The target is a MarR family transcriptional regulator from Streptomyces.

Target sequence: MTLMETPQTPGGEETLTIPKLAARAGVSRTLVHRLATNPAEGWPAPRFRPGSSRPEYPVAWFDTYWAQRQARITQGRCTDLQRGPDGA

Starting binder sequence: MSGLSKKERRRAIADILDSMAEIIDDNEGASRSAYVAYYIILNALWPIVQPEEEERLRRLAAKQ

The two are predicted to dock like this:
């Protein structure tokens, strides 16, 4: 580890609430709340600050999740074309 | 058709859900029961608003 002049922030633990995640992605809070509670989306367990009922989620995980989700939306059409039938 | 636009209704419901989320999210003292009530309502109304949210996502993806 380098010098610890600032405490190693819990950067691997940096979390945001759902409205901040929604603003980060440029989407509605409603969508993010739905995605976070839909078991098919595979979100991690929420974290809670002491005394808070506000769920928070790791920012790094969300950024990866969102990029992958958006890529699936844009490439769904291209996936059908990648294997030409004439491979033989 | 005599009714108001289905798209206008879906948008209005989506706006209501966004307002509910804002109310509970901006209240640091919001209880777990407030979030449970919100999620019950959200899940009940999701089939109505899902087309609006899908359209918003497609527009976002096209901007990239």

Every structure and binding outcome here comes from computation, and none has been measured.

## Mutant 1

What does Glu28Tyr + Leu42Phe do to predicted affinity? It lowers it, so the starting design remains the parent, the best binder so far. In the binder's loop, Glu28 lies against target Arg54, whereas tyrosine finds no lasting partner. On the second helix, Phe42 keeps leucine's contact with target Arg34 but trades His33 for Thr30. Either change could account for the loss.

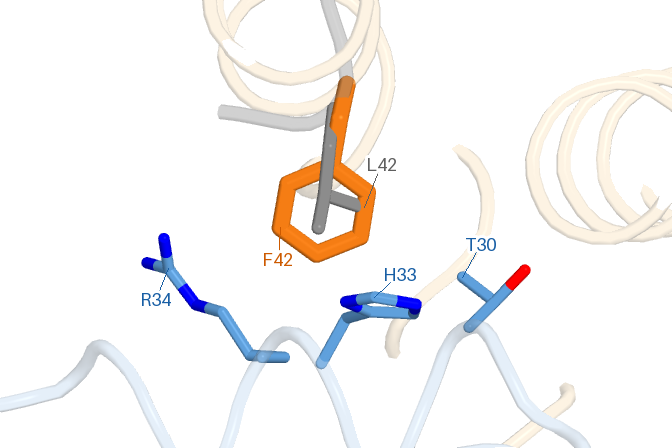
Leu42Phe is shown with the old side chain in gray, the new one in orange, and target Thr30, His33 and Arg34 in blue. Each close-up shows one of several predicted models, with close polar atoms joined by dashes; the text goes by what most predictions agree on, which may be fewer bonds.

## Mutant 2

Does Tyr39Glu + Gln64Tyr show enhanced affinity over the parent? No, its computed affinity is diminished. Tyr39, on the second helix, hydrogen-bonds to target His33 and rests against both His33 and Thr37. Glutamate keeps only the Thr37 contact. Position 64, at the binder's tip, holds nothing steadily in either form, so suspicion falls mainly on the charge introduced at 39.

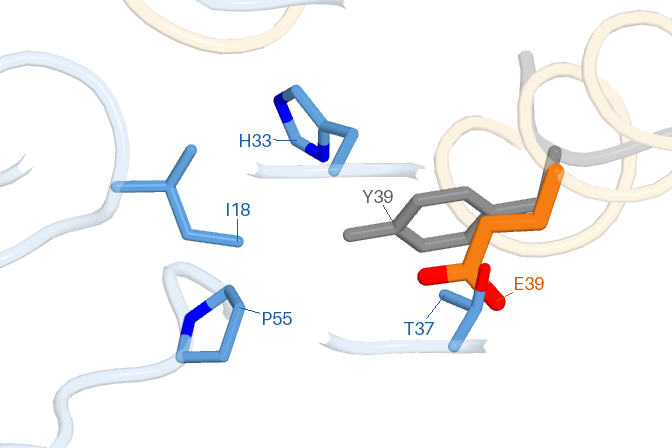
Tyr39Glu appears with target Ile18, His33, Thr37 and Pro55.

## Mutant 3

Would passing over Leu17Asp + Tyr35Asn mean missing a better binder? No, predicted binding declines sharply. In the parent, Leu17 on the first helix touches target Thr30, and Tyr35 on the second lies across target Ser53 and Arg54. The mutant cannot be placed reliably, so its contacts are unknown. Both replacements are small and polar, which probably removes useful packing surface.

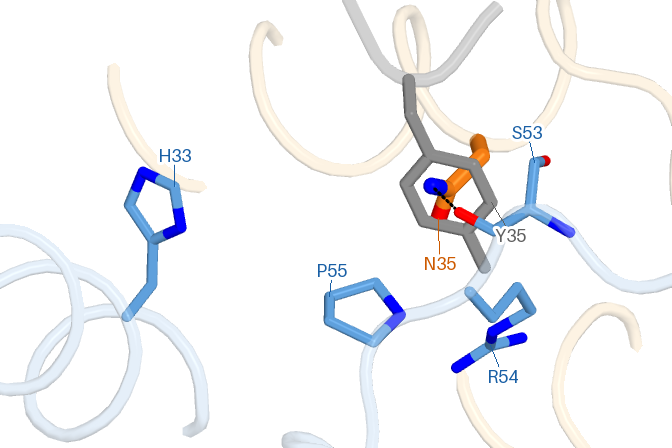
Tyr35Asn is drawn with target His33, Ser53, Arg54 and Pro55.

## Mutant 4

Does Leu17His + Ala61Thr gain or lose affinity? It is predicted to lose a great deal. Histidine puts a polar ring where Leu17 meets target Thr30. Threonine, a poorer helix former, replaces an alanine late in the second helix that grazes target Gln70, Ile73 and Thr74. No dependable bound arrangement emerges to show which mutation matters more.

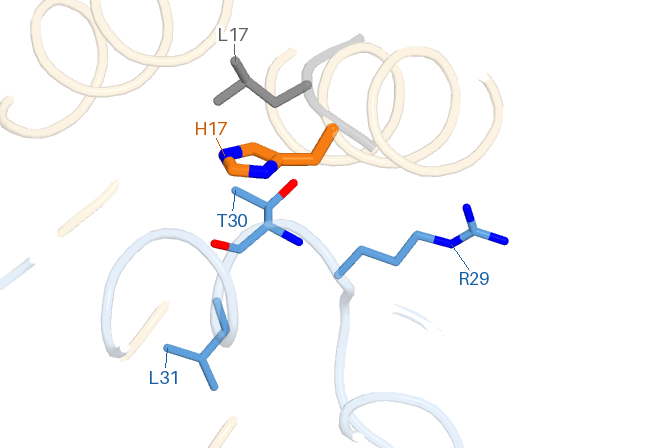
Leu17His, with the mutant laid onto the parent's pose, is shown beside target Arg29, Thr30 and Leu31.

## Mutant 5

Does Glu28Gln + Tyr39Leu bind more tightly than the parent? No, it is modelled to bind about as tightly, and the parent stays. Gln28 lies against target Arg54 as glutamate does. Leu39 keeps target Thr37 but lets go of His33, which now hydrogen-bonds to binder Tyr35, while binder Glu22 leaves target Arg29. The new bond from Tyr35 may make up for the one Tyr39 provided.

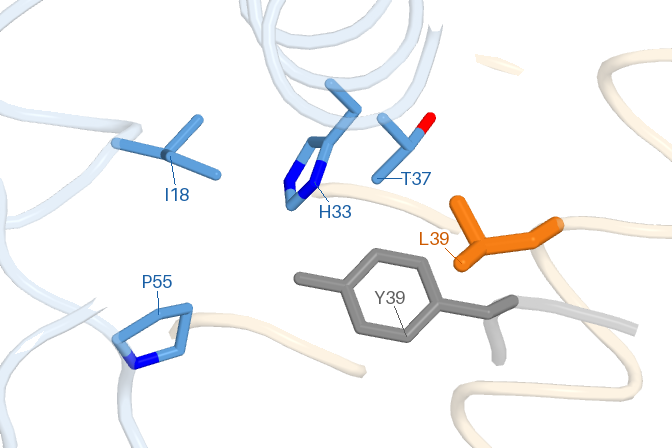
Tyr39Leu appears with target Ile18, His33, Thr37 and Pro55.

## Mutant 6

Is Tyr39Ser + Trp46Glu a gain, a loss or neutral for binding? It is a large predicted loss. Along the parent's second helix, Tyr39 engages target His33 and Thr37, and Trp46 covers target Leu31 and Arg34. The mutant has no trustworthy placement. Serine and glutamate presumably cannot replace the broad surface that these rings present to the target helix.

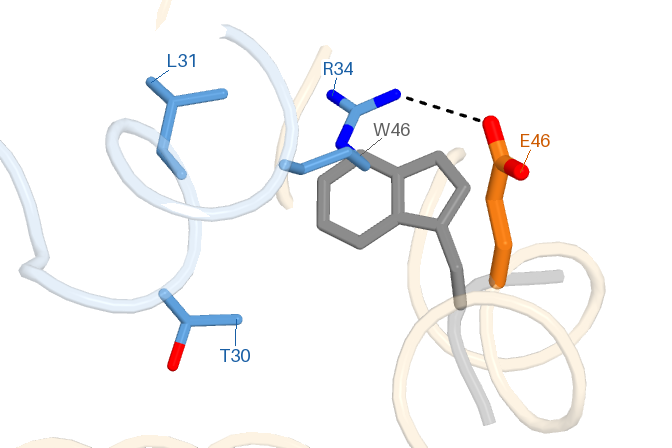
Trp46Glu is shown with target Thr30, Leu31 and Arg34.

## Mutant 7

What does Leu17Phe do to affinity? It leaves the prediction essentially unchanged and is not carried forward. Phe17 still leans on target Thr30 and adds a hydrogen bond to it involving the backbone, and binder Leu42 now reaches Thr30 too. Another large hydrophobic residue seems acceptable here, though its extra contacts bring no clear benefit.

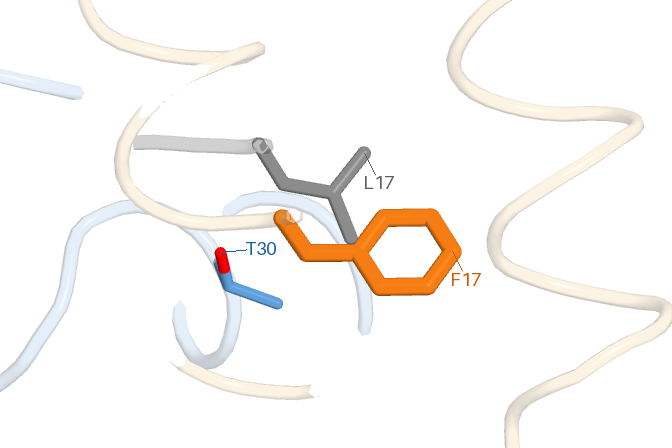
Leu17Phe is drawn beside target Thr30.

## Mutant 8

Does Ala21Leu enhance affinity over the parent? No, predicted affinity is diminished. Ala21, on the first helix, sits against target Arg29. Leucine keeps that contact and extends to target His33, but binder Leu42 loses its own contact with His33, while binder Tyr38 gains a hydrogen bond to target Thr30. The larger side chain probably crowds a spot that is already well filled.

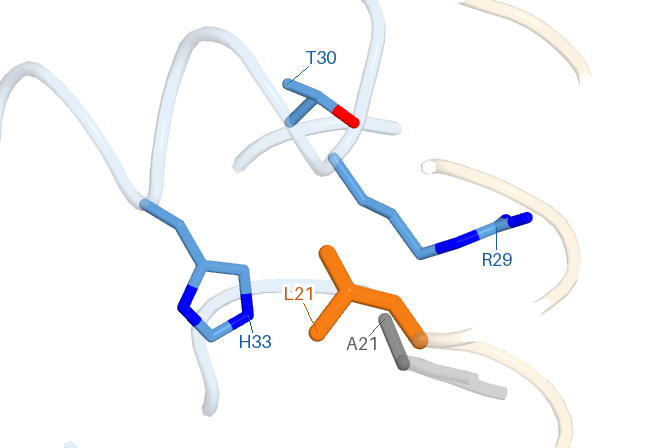
Ala21Leu appears with target Arg29, Thr30 and His33.

## Mutant 9

Would leaving out Asp18Gly + Asp25Tyr mean missing a better binder? No, computed binding falls steeply. On the parent's first helix, Asp18 hydrogen-bonds to target Thr30. Asp25 forms a salt bridge with target Arg29, touches Pro19, and hydrogen-bonds to His33 and, through backbone, to Arg54. The mutant yields no reliable complex. Glycine may loosen the helix, and bulky, uncharged tyrosine is unlikely to reproduce the aspartate's network.

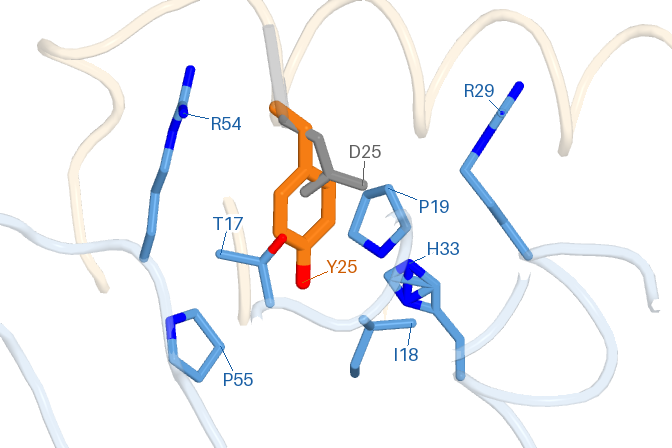
Asp25Tyr is shown among target residues including Pro19, Arg29, His33 and Arg54.

## Mutant 10

Does Glu22Lys + Glu52Val gain or lose affinity? It gains predicted affinity and becomes the new parent. Position 22, on the first helix, rests against target Arg29 as either glutamate or lysine, and position 52, on the second, has no steady partner before or after. The contacts do not explain the gain, especially as lysine brings a positive charge near an arginine.

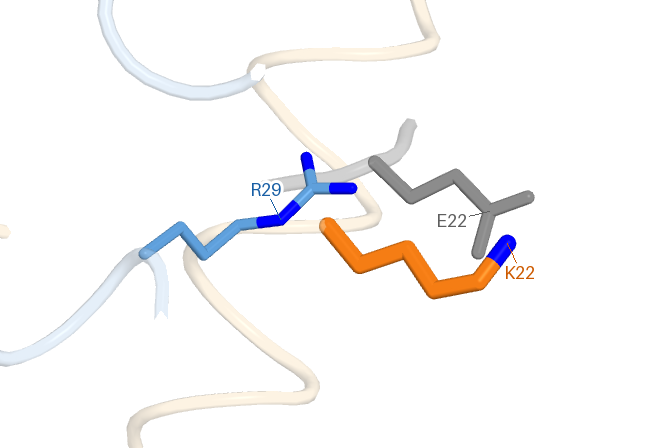
Glu22Lys is drawn beside target Arg29.

## Mutant 11

Does Asp26Pro + Leu57Phe bind more tightly than this parent? No, it is expected to bind far less tightly. Proline gives up Asp26's salt bridge with target Arg29, makes a backbone hydrogen bond to target Arg54, and may distort the end of the first helix. On the second helix, Phe57 keeps target Trp66 and Ile73 but exchanges Leu31 for Gln70. The lost charge pair is a plausible cause, though the mutations are not separated.

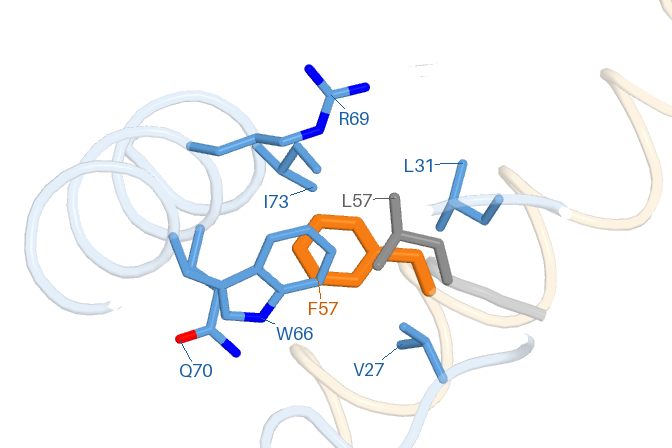
Leu57Phe appears among target residues including Leu31, Trp66, Gln70 and Ile73.

## Mutant 12

Is Lys22Glu + Ser31Pro a gain, a loss or neutral? It is computed to be neutral, so the parent keeps Lys22 and Ser31. The restored glutamate still touches target Arg29, and proline in the binder's loop skims target Ser53 just as serine does. This suggests that charge at 22 matters little and that Val52 may underlie the earlier gain, although the proline clouds the comparison.

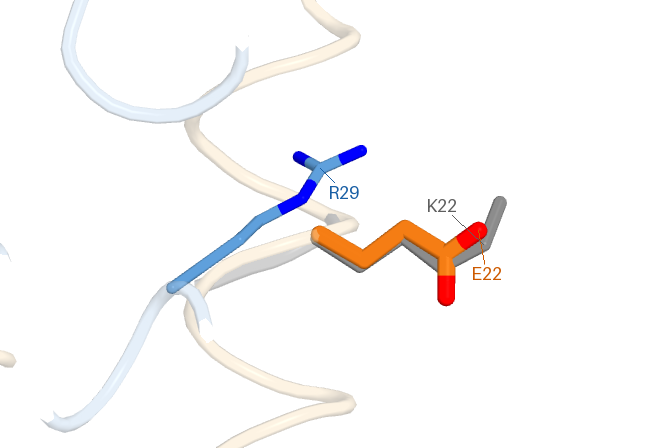
Lys22Glu is shown beside target Arg29.

## Mutant 13

What does Glu53Pro do to affinity? Predicted affinity stays about the same, and the parent is retained. Glu53, on the second helix, hydrogen-bonds to target Ser28 and touches Leu31, while proline does neither. The binder shifts, bringing its Arg32 against target Phe48 and taking its Leu57 off target Trp66. Glutamate's contacts appear dispensable, or the shift compensates for them.

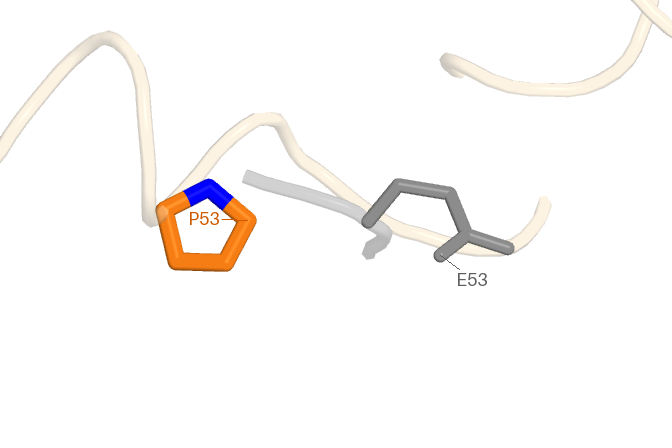
Glu53Pro is shown with the parent laid onto the new pose and no target residue near enough to draw.

## Mutant 14

Does Asp25Ala show enhanced affinity? No, its modelled affinity is diminished. Alanine retains the contact with target Pro19 and the backbone hydrogen bond to Arg54, but loses the salt bridge to Arg29 and the hydrogen bond to His33. Binder Asp18 takes over from Asp26 in pairing with target Arg29, and binder Tyr39 loses its bond to His33. The carboxylate at 25 therefore seems to organize its neighbours as well.

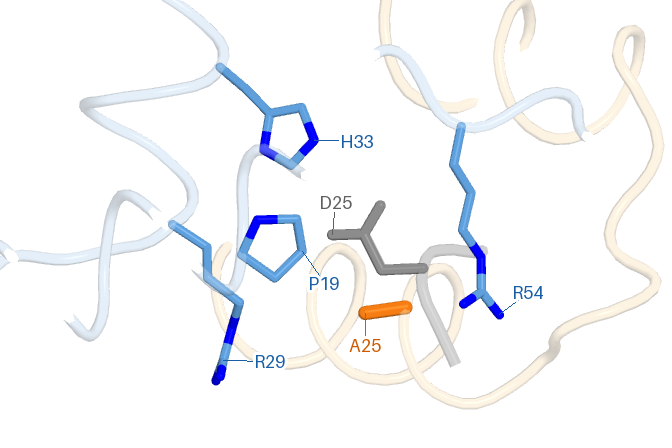
Asp25Ala is drawn with target Pro19, Arg29, His33 and Arg54.

## Mutant 15

Would skipping Ala21Gln mean missing a better binder? No, predicted binding is far weaker. Glutamine leaves target Arg29 to lie against target His33 and hydrogen-bond to it. Meanwhile, binder Asp25 loses its bond to His33, Asp26 its salt bridge with Arg29, and Asp18 its backbone bond to target Thr30. As with leucine, a longer side chain at 21 seems to reach His33 at its neighbours' expense.

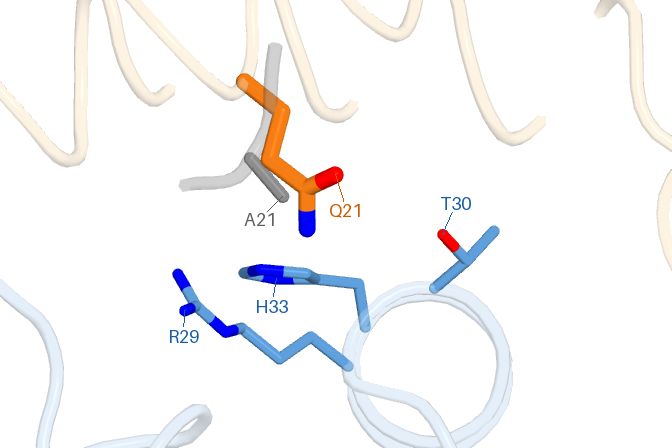
Ala21Gln appears with target Arg29, Thr30 and His33.

## Mutant 16

Does Asn27Asp + Ala61Leu gain or lose affinity? It gains computed affinity, and both mutations pass into the parent. In the loop, Asp27 gives up asparagine's faint contact with target Arg54. Leu61 only brushes target Gln70 and Ile73, and binder Arg32 settles against target Phe48. Leucine may offer Ile73 more hydrophobic surface, and aspartate may suit this arginine-rich face, but neither can be credited alone.

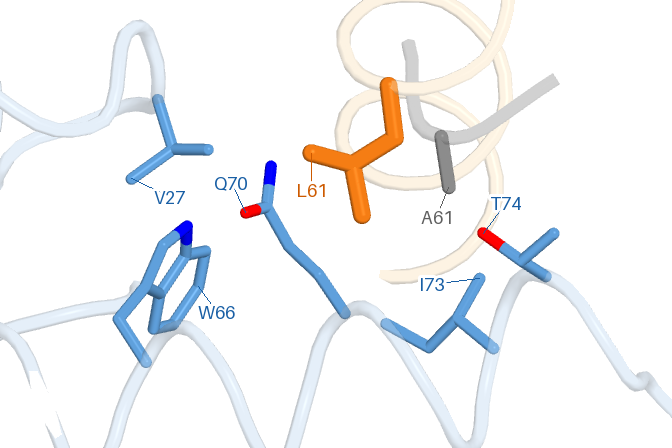
Ala61Leu is shown with target Val27, Trp66, Gln70, Ile73 and Thr74.

## Mutant 17

Does Glu53Tyr bind more tightly than the parent? Yes, it is predicted to bind more tightly, and it becomes the parent. Glutamate's hydrogen bond to target Ser28 gives way to tyrosine lying against target Thr30. Since replacing glutamate with proline makes little difference in an earlier parent, the benefit probably comes from the packing that tyrosine adds.

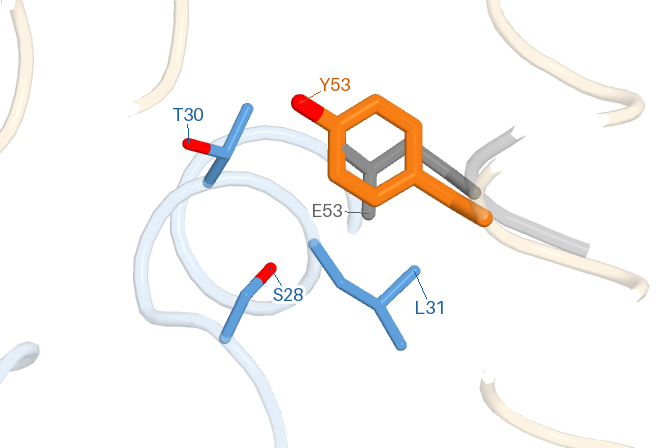
Glu53Tyr is drawn with target Ser28, Thr30 and Leu31.

## Mutant 18

Is Asp27Tyr + Trp46Asp a gain, a loss or neutral? It is a large loss in predicted binding. Position 27 at most grazes target Arg54 in either form. Asp46 stays against target Arg34 and forms a salt bridge with it, but loses tryptophan's contact with target Leu31. Binder Gln50 now touches Arg34, while binder Asn43 loses its hydrogen bond there. A charge pair seems a poor substitute for the broad ring, though Tyr27 may contribute.

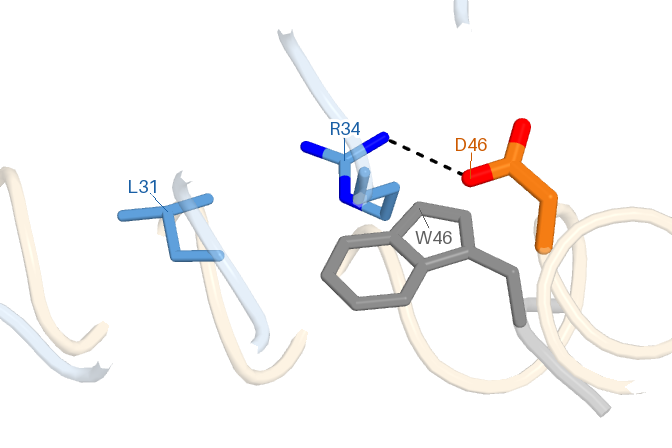
Trp46Asp appears with target Leu31 and Arg34.

## What the target favors

The best design overall is mutant 17, which carries Glu22Lys + Asn27Asp + Glu52Val + Glu53Tyr + Ala61Leu and is predicted to bind far better than the start.

Its sequence: MSGLSKKERRRAIADILDSMAKIIDDDEGASRSAYVAYYIILNALWPIVQPVYEERLRRLLAKQ

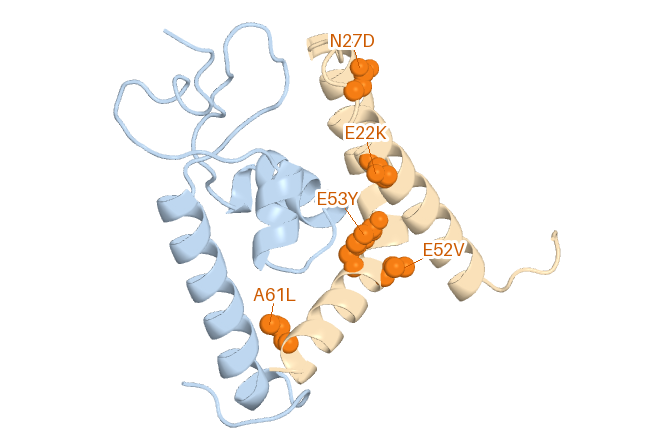
The whole final complex shows the target in pale blue, the binder in pale orange, and side chains that differ from the start as orange spheres.

On the binder's first helix, the predictions favor short acidic side chains facing target Arg29, Thr30 and His33. Asp25 has the most direct support, while the cases for Asp18 and Asp26 rest on contacts and paired mutations. Position 21 does best as a small alanine, position 17 accepts leucine or phenylalanine, and position 22 seems to tolerate either charge.

On the second helix, they favor aromatic and hydrophobic surface: Tyr35 against the target loop from Ser53 to Pro55, Tyr38, Tyr39 and Leu42 around target His33, and Trp46 over target Leu31 and Arg34, with binder Asn43 hydrogen-bonding to that arginine. Leucine appears tolerable at 39. Tyrosine at 53, against target Thr30, is the one improvement traced to a single mutation. Binder Leu57 and Leu61 extend the final interface to target Trp66, Gln70 and Ile73.

The predictions argue against enlarging Ala21 or removing the acid at 25. Less directly, through paired mutations, they also disfavor glycine at 18, proline at 26, and polar or charged replacements for the packing side chains at 17, 35, 39 and 46, even when the replacement offers a new salt bridge.